# Designing a minibinder against a Bacteroidales sorting domain

A threonine on an exposed β-strand sits at the heart of this site, offering a binder both a side chain and a stretch of backbone for hydrogen bonding. It belongs to the target, a secretion system C-terminal sorting domain-containing protein from Bacteroidales.

Target sequence: MEKNIQIYPNPTKGRLKVEIAGYENSDRCILRIYNASGQQIFSTHATSSRTELDLSSRANGIYILYISLNDRETTWKIIKK

Starting binder, a 92-residue miniprotein: MPSVEVIKKEENSFLLRVTLSRGEILYVRVIREDPNAEESLDEVQEQLIRLIYNFLKREAGKRNERRRLIQFIRKLQFEYALKGFNVQIVPL

Here is the predicted structure of the unmutated complex.
């Protein structure tokens, strides 16, 4: 199965999910979130097909979610309102 | 030799193929999300090609070129989001 990433809700009030269709336990998946100042405010490894991220304590605005899935990078604009 | 090529262009988006000095490839998709953005898609395309190419020339041969490029693109993502454009590294 080809792997597919879905991120929702976006915009979010604070909580969002990263869902990886086709996720396998052997996958290496790093998730990082950056704020507008360029600071990394969160970093984790995915351990399943779904990872919940929580920005509830963070300022409203634009964030960038970086995902490295088996050394293939994607970046995603996240709006926290 | 590094390069930045437009490999697909539509009414409100374009796709760049970015080739690093060591031959690695990143794809960058740019979408106009604000229909009232002050800059046109063509102006943003020209700006991003210039900015990314100049970065690649400056960073050619240095360690961690790919990671440094991703960091640079992340800065562009924040900057262009304020202008109404979604700049995104995508899997292709």
């Amino acid at each position: 199965m080809e792997k597919n990433i879905q991120i929702y809700p976006n915009p979010t009030k604070g909580r969002l999910k990263v869902e990886i269709a086709g996720y396998e336990n052997s996958d290496r998946c790093i998730l990082r979130i950056y704020n507008a100042s360029g600071q990394q405010i969160f970093s984790t490894h995915a351990t399943s097909s779904r990872t919940e991220l929580d920005l509830s304590s963070r300022a409203n605005g634009i964030y960038i979610l970086y995902i490295s899935l088996n050394d293939r990078e994607t970046t995603w604009k996240i709006i926290k309102k | 030799m590094p390069s930045v090529e437009v490999i697909k262009k539509e009414e409100n988006s374009f796709l760049l193929r970015v080739t690093l000095s060591r031959g690695e490839i990143l794809y960058v998709r740019v979408i106009r999300e604000d229909p009232n953005a002050e800059e046109s898609l063509d102006e943003v395309q020209e700006q991003l090609i210039r900015l990314i190419y100049n970065f690649l020339k400056r960073e050619a041969g240095k360690r961690n070129e790919r990671r440094r490029l991703i960091q640079f693109i992340r800065k562009l993502q924040f900057e262009y989001a304020l202008k109404g454009f979604n700049v995104q590294i995508v899997p292709l």

All structures and binding outcomes here are computed, and none has been tested by experiment.

The threonine is target T75. Binder strand 4 pairs with it through I89, while binder Q77 and Q88 also hydrogen-bond to it. Binder helix 2 lays I70, R74 and F78 across a largely nonpolar surface that includes target Y34, A36, I62, I64 and Y66. Salt bridges link binder E33 to target K77 and binder R66 to target E73.

Each candidate carries substitutions in the binder and is compared with the parent, the best design so far.

## 1. F78L and P91I

Together, F78L and P91I are predicted to improve binding. In helix 2, F78 spreads over target Y34, N35, A36, I62, Y63 and I64, whereas the smaller leucine rests on A36 and I64. In the loop after strand 4, isoleucine extends proline's contact with target T74 to R72 and E73, and binder I89 gains a backbone hydrogen bond to T74. Removing proline may let the strand settle, but either substitution could be responsible. Both are carried forward.

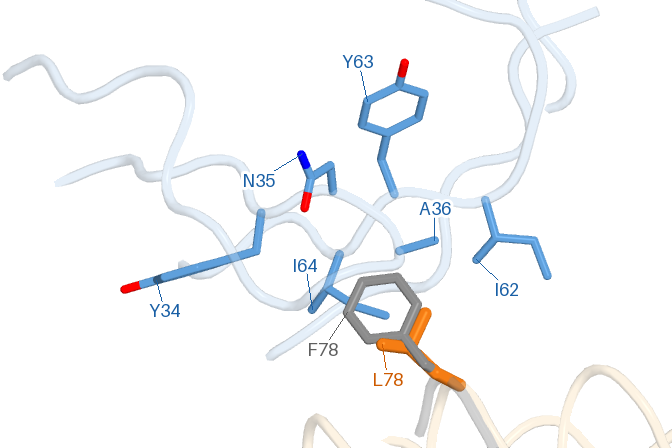
F78L near target Y34, A36, I62 and I64, with the old side chain in gray, the new one in orange and target residues in blue. These views use one predicted model apiece and draw its polar contacts as dashes; the text goes by what most predictions agree on, which may be fewer bonds.

## 2. I91Y

With I91Y, the design is expected to be a much weaker binder. Tyrosine hydrogen-bonds to target R72 and reaches M1, but gives up isoleucine's packing on E73 and T74. Binder I89 also loses its backbone bond to T74. The hydroxyl may draw the ring into an unfavorable position, though these contact changes alone do not establish the cause. The parent keeps I91.

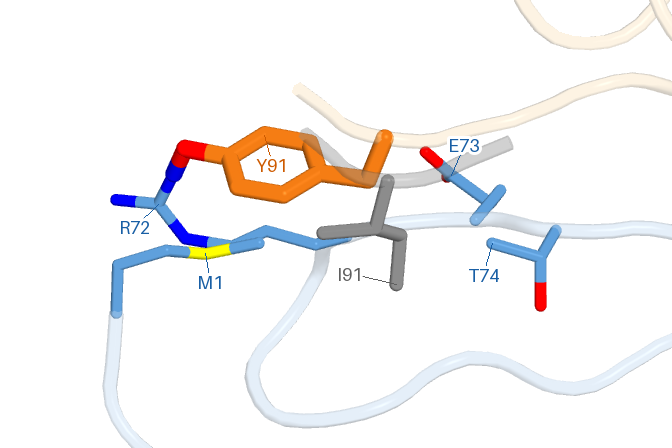
I91Y with target M1, R72, E73 and T74.

## 3. F55H and R68K

The candidate carrying F55H and R68K is more likely to bind, by the model. Neither position 55 in helix 1 nor position 68 in helix 2 has a lasting contact with the target, before or after. The contacts therefore do not explain the gain, which might come through the binder's own fold. Both substitutions enter the parent.

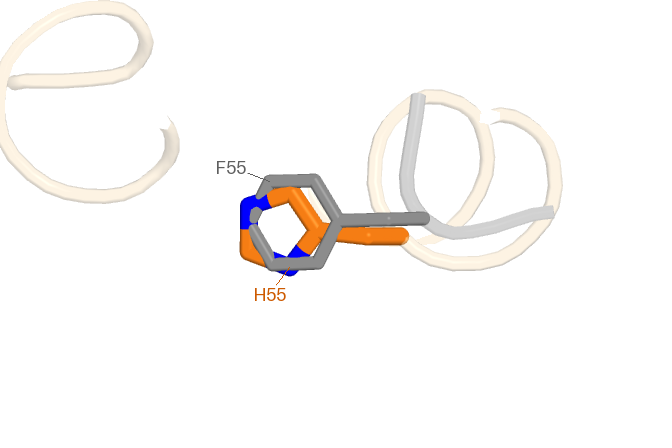
F55H, with no target residue near enough to be drawn.

## 4. A81W

Predicted binding is sharply reduced by A81W. The helix 2 alanine only grazes target I62 and K77, and with tryptophan the model finds no reliable placement for the binder. A light contact need not mean spare room, and the large indole probably does not fit. Alanine stays.

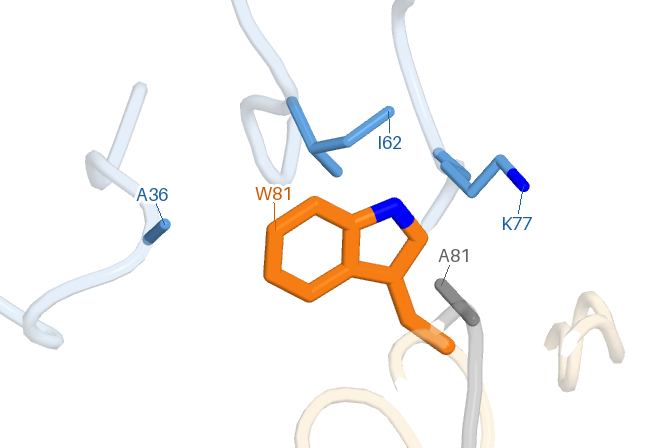
A81W beside target A36, I62 and K77.

## 5. L78Y and N86V

L78Y with N86V is predicted to impair binding. In this parent, L78 touches target A36, I62 and I64, and tyrosine keeps the first two but loses I64. On strand 4, valine merely brushes target K77, as asparagine does. A polar-tipped ring may suit the nonpolar patch less well than leucine, although N86V could contribute. Neither is kept.

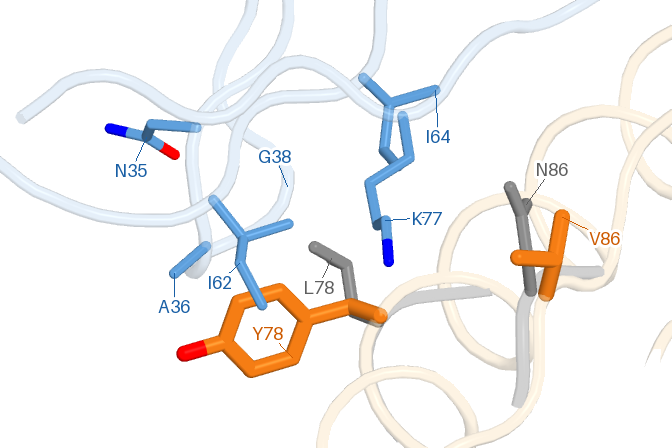
L78Y and N86V with target A36, I62, I64 and K77.

## 6. R74K and N86L

Combining R74K and N86L makes binding far less likely, by the model. Lysine preserves arginine's packing on target Y34 and I64 and adds a hydrogen bond to Y34, while leucine makes firmer contact with target K77. These apparent gains do not account for the result. Holding lysine's compact charge against nonpolar surface could be costly, but the two effects cannot be separated. The parent stands.

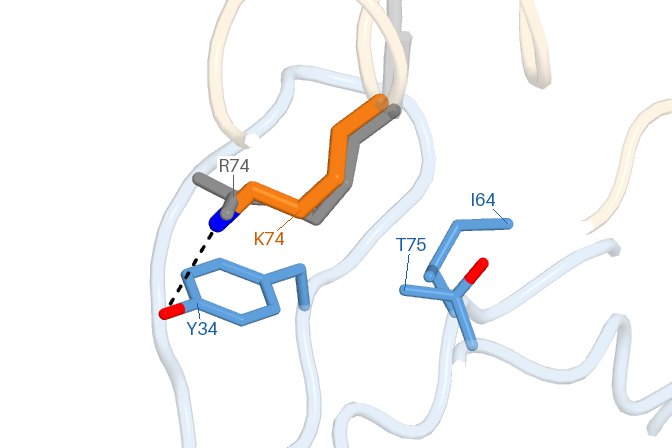
R74K with target Y34, I64 and T75.

## 7. Q77N

Q77N is expected to give a far weaker binder. Glutamine reaches from helix 2 to lie against target I64 and hydrogen-bond to T75. With asparagine, no dependable complex emerges. The amide is the same but sits one methylene closer to the backbone, which suggests that reach matters here. Q77 is retained.

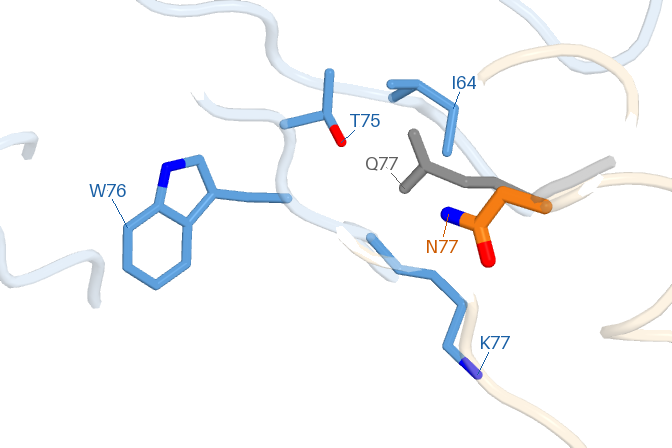
Q77N with target I64, T75, W76 and K77.

## 8. L82I

For L82I, predicted binding is reduced. Leucine lightly touches target I62, and isoleucine has no persistent target contact. That small loss may matter, and branching at the β-carbon also tends to make isoleucine less comfortable in a helix. The parent keeps leucine.

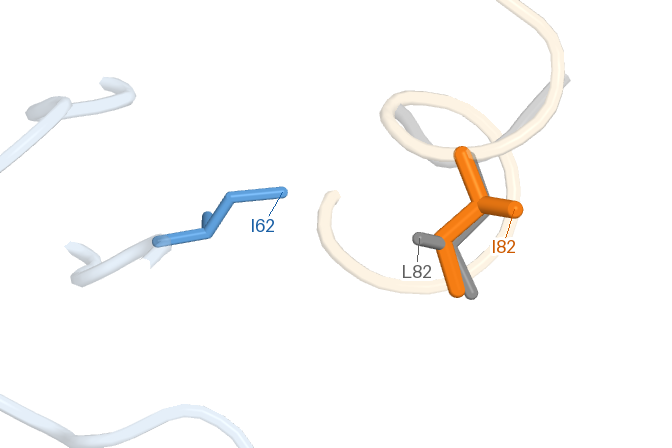
L82I near target I62.

## 9. R74I

R74I is expected to make a stronger binder. Isoleucine maintains arginine's packing on target Y34 and I64 and also meets T75. The likely advantage is that a wholly nonpolar side chain covers this surface without bringing along a charge that needs water. Because the substitution is made alone, the gain can be assigned to it, and I74 joins the parent.

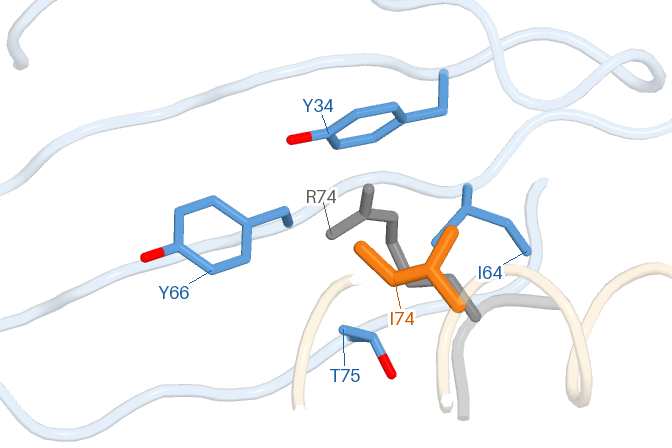
R74I among target Y34, I64, Y66 and T75.

## 10. I89H

I89H is predicted to impair binding severely. Isoleucine on strand 4 packs against target T74 and T75 and makes backbone hydrogen bonds to both. Histidine keeps the packing and the pairing with T75, and it adds contact with E73, including a bond to that residue's backbone, but the bond to T74 disappears. A β-branched, nonpolar residue probably supports this strand better than a polar ring does. I89 remains.

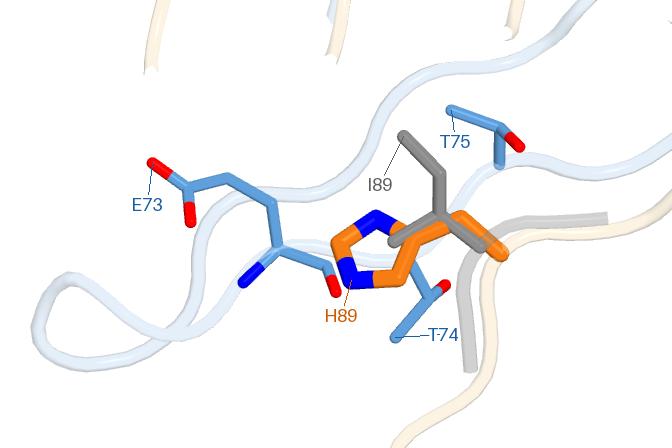
I89H alongside target E73, T74 and T75.

## 11. V90L

Predicted binding is essentially unchanged by V90L. Valine and leucine both just skim target E73 and T74 from the loop after strand 4, so the extra carbon seems to find nothing useful to cover. The parent keeps valine.

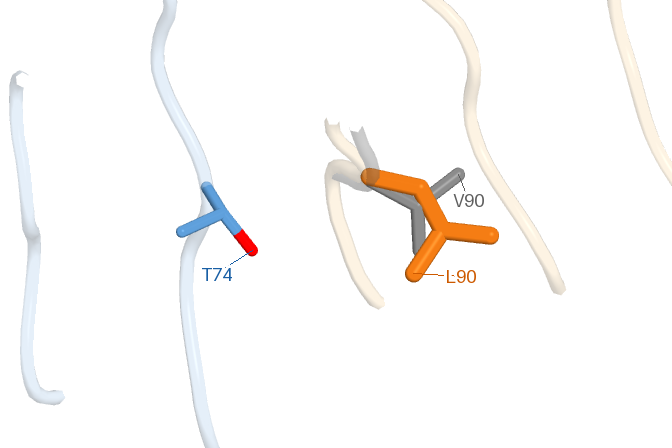
V90L near target T74.

## 12. L26Q

With L26Q, the design is about as likely to bind as the parent, by the model. On strand 3, leucine's faint contact with target E73 becomes a hydrogen bond. An exposed hydrogen bond often adds little, since both partners could otherwise bond to water. The substitution is not carried forward.

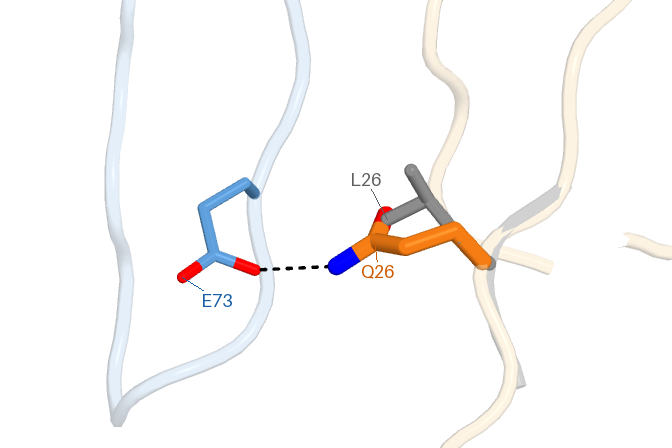
L26Q beside target E73.

## 13. L26W and I74Q

L26W plus I74Q is expected to yield a much weaker binder. Tryptophan packs on target E73, and binder R66 gains a hydrogen bond to the backbone of target D71. Glutamine at 74, however, holds only target Y34 and lets go of I64 and T75. Lost nonpolar cover would agree with candidate 9, though tryptophan may share the blame. Both substitutions are dropped.

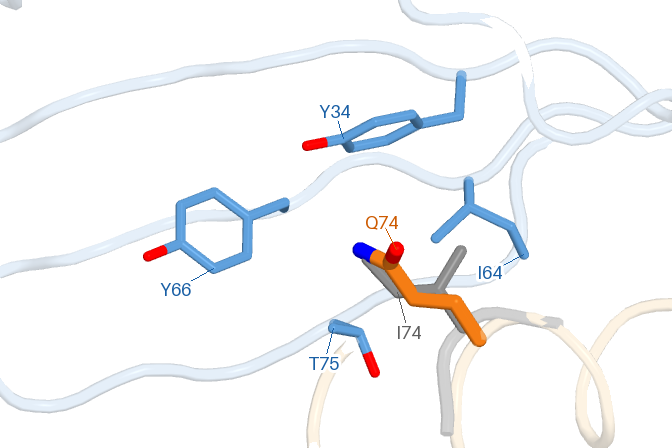
I74Q with target Y34, I64, Y66 and T75.

## 14. I91F

I91F leaves predicted binding about the same. Phenylalanine keeps isoleucine's contacts with target R72, E73 and T74 and extends to I5 and L69, with no evident benefit. Since a ring fits here, the result in candidate 2 more likely reflects tyrosine's hydroxyl than its bulk. Isoleucine stays in the parent.

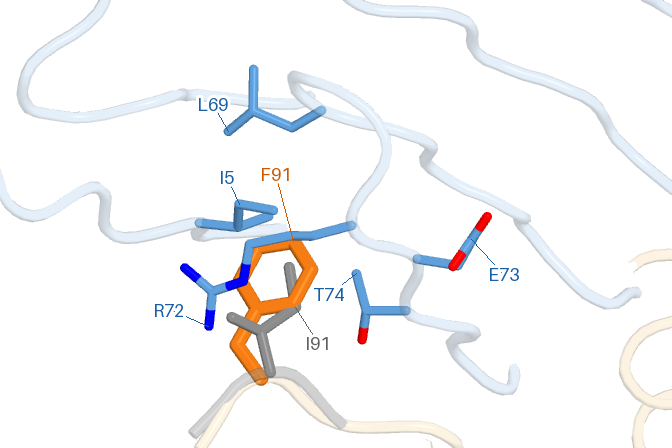
I91F with target I5, L69, R72, E73 and T74.

## 15. E33D and I91T

After E33D and I91T, predicted binding shows no real change. The shorter aspartate still forms the salt bridge from its loop to target K77. Threonine touches only target R72, and binder I89 loses its backbone bond to T74. Tyrosine at 91 causes similar losses, so those alone are unlikely to explain its large penalty. Neither substitution is adopted.

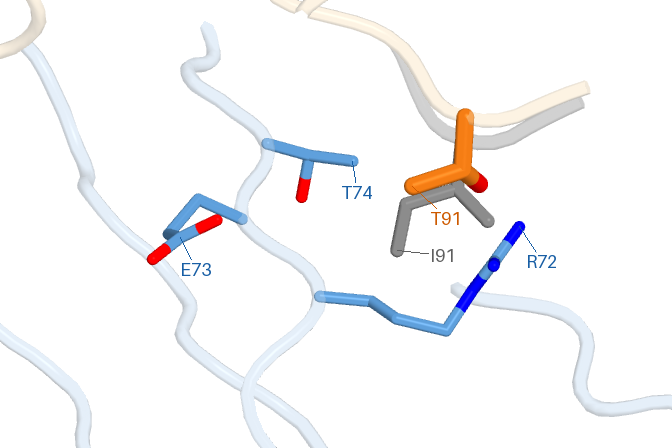
I91T with target R72, E73 and T74.

## 16. E33Q and Q77S

The design with E33Q and Q77S is less likely to bind, by the model. Glutamine at 33 turns the salt bridge to target K77 into a neutral hydrogen bond. Serine at 77 still touches target I64 but no longer bonds to T75, while binder A81 now packs on target I62. Either polar change could explain the decline. Serine does less predicted harm here than asparagine does alone, so length is probably only part of the story. The parent is unchanged.

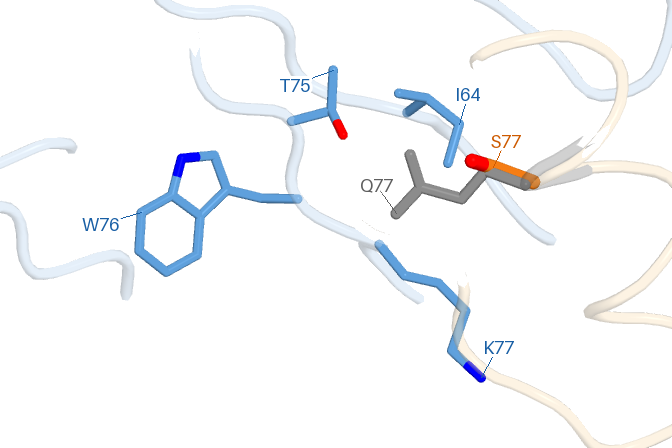
Q77S with target I64, T75, W76 and K77.

## 17. R66A and Q77Y

R66A and Q77Y together greatly reduce predicted binding. The model cannot place this binder with confidence, leaving no new contacts to interpret. Alanine cannot make arginine's salt bridge to target E73, and tyrosine may be too bulky for glutamine's place by target I64 and T75. Either could be decisive, and both are discarded.

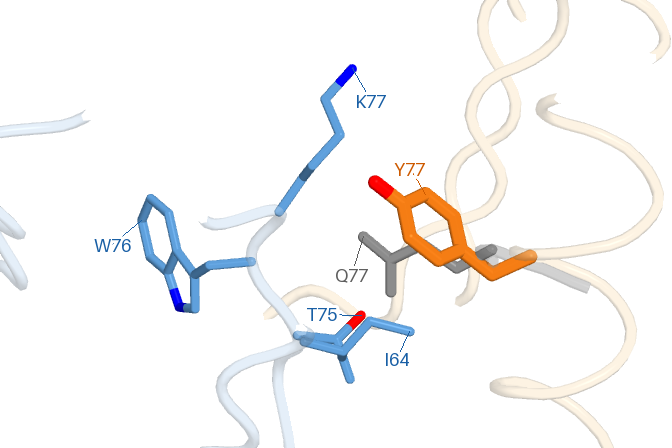
Q77Y with target I64, T75, W76 and K77.

## 18. I70K and A81S

I70K with A81S is predicted to impair binding strongly. In helix 2, isoleucine packs on target Y66 and E73. Lysine exchanges the Y66 packing for a hydrogen bond and adds a salt bridge to E73, while serine at 81 hydrogen-bonds to target K77. The new polar bonds may not repay the loss of nonpolar contact, though neither substitution is tested alone. The parent keeps I70 and A81.

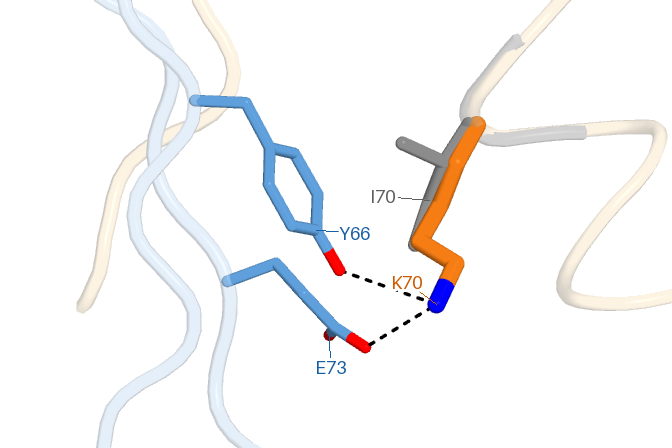
I70K with target Y66 and E73.

## What this target wants from a binder

The best design is candidate 9, which carries F55H, R68K, R74I, F78L and P91I. It is expected to be a much stronger binder than the starting design, and its interface is modeled with confidence.

Final sequence: MPSVEVIKKEENSFLLRVTLSRGEILYVRVIREDPNAEESLDEVQEQLIRLIYNHLKREAGKRNERRKLIQFIIKLQLEYALKGFNVQIVIL

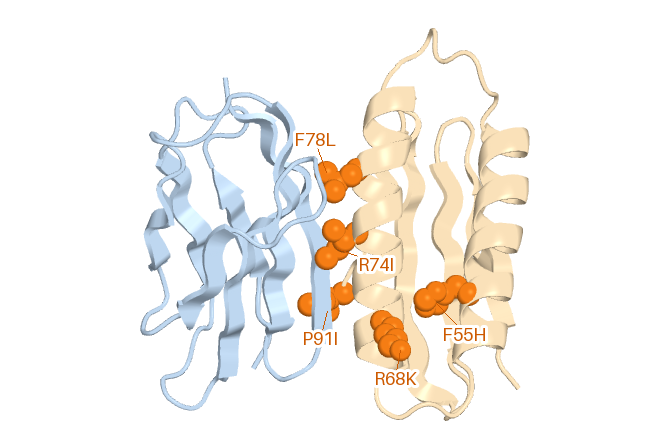
The final complex, with the target in pale blue, the binder in pale orange and side chains that differ from the start as orange spheres.

The predictions favor medium-sized aliphatic side chains along binder helix 2: I70 against target Y66 and E73, I74 against Y34, I64 and T75, and L78 against A36 and I64. Among these they favor glutamine at binder position 77, which both packs on target I64 and bonds to T75, with a small alanine at 81 and leucine at 82.

On strand 4, the favored arrangement has binder I89 paired with target T75 and binder Q88 bonded to the same residue's backbone. Binder position 91 accepts isoleucine or phenylalanine, and apparently threonine. The best design also keeps an acid at 33 for target K77 and arginine at 66 for target E73, although neither salt bridge is tested in isolation. Binder H55 and K68 help as a pair for reasons the interface does not reveal.

The predictions argue against tryptophan at binder position 81, asparagine at 77, histidine at 89 and tyrosine at 91. Less directly, they discourage polar or charged side chains at 70, 74 and 78. None of the candidates that add a side-chain hydrogen bond improves predicted binding, so the model favors well-fitted nonpolar packing around the polar bonds already in place.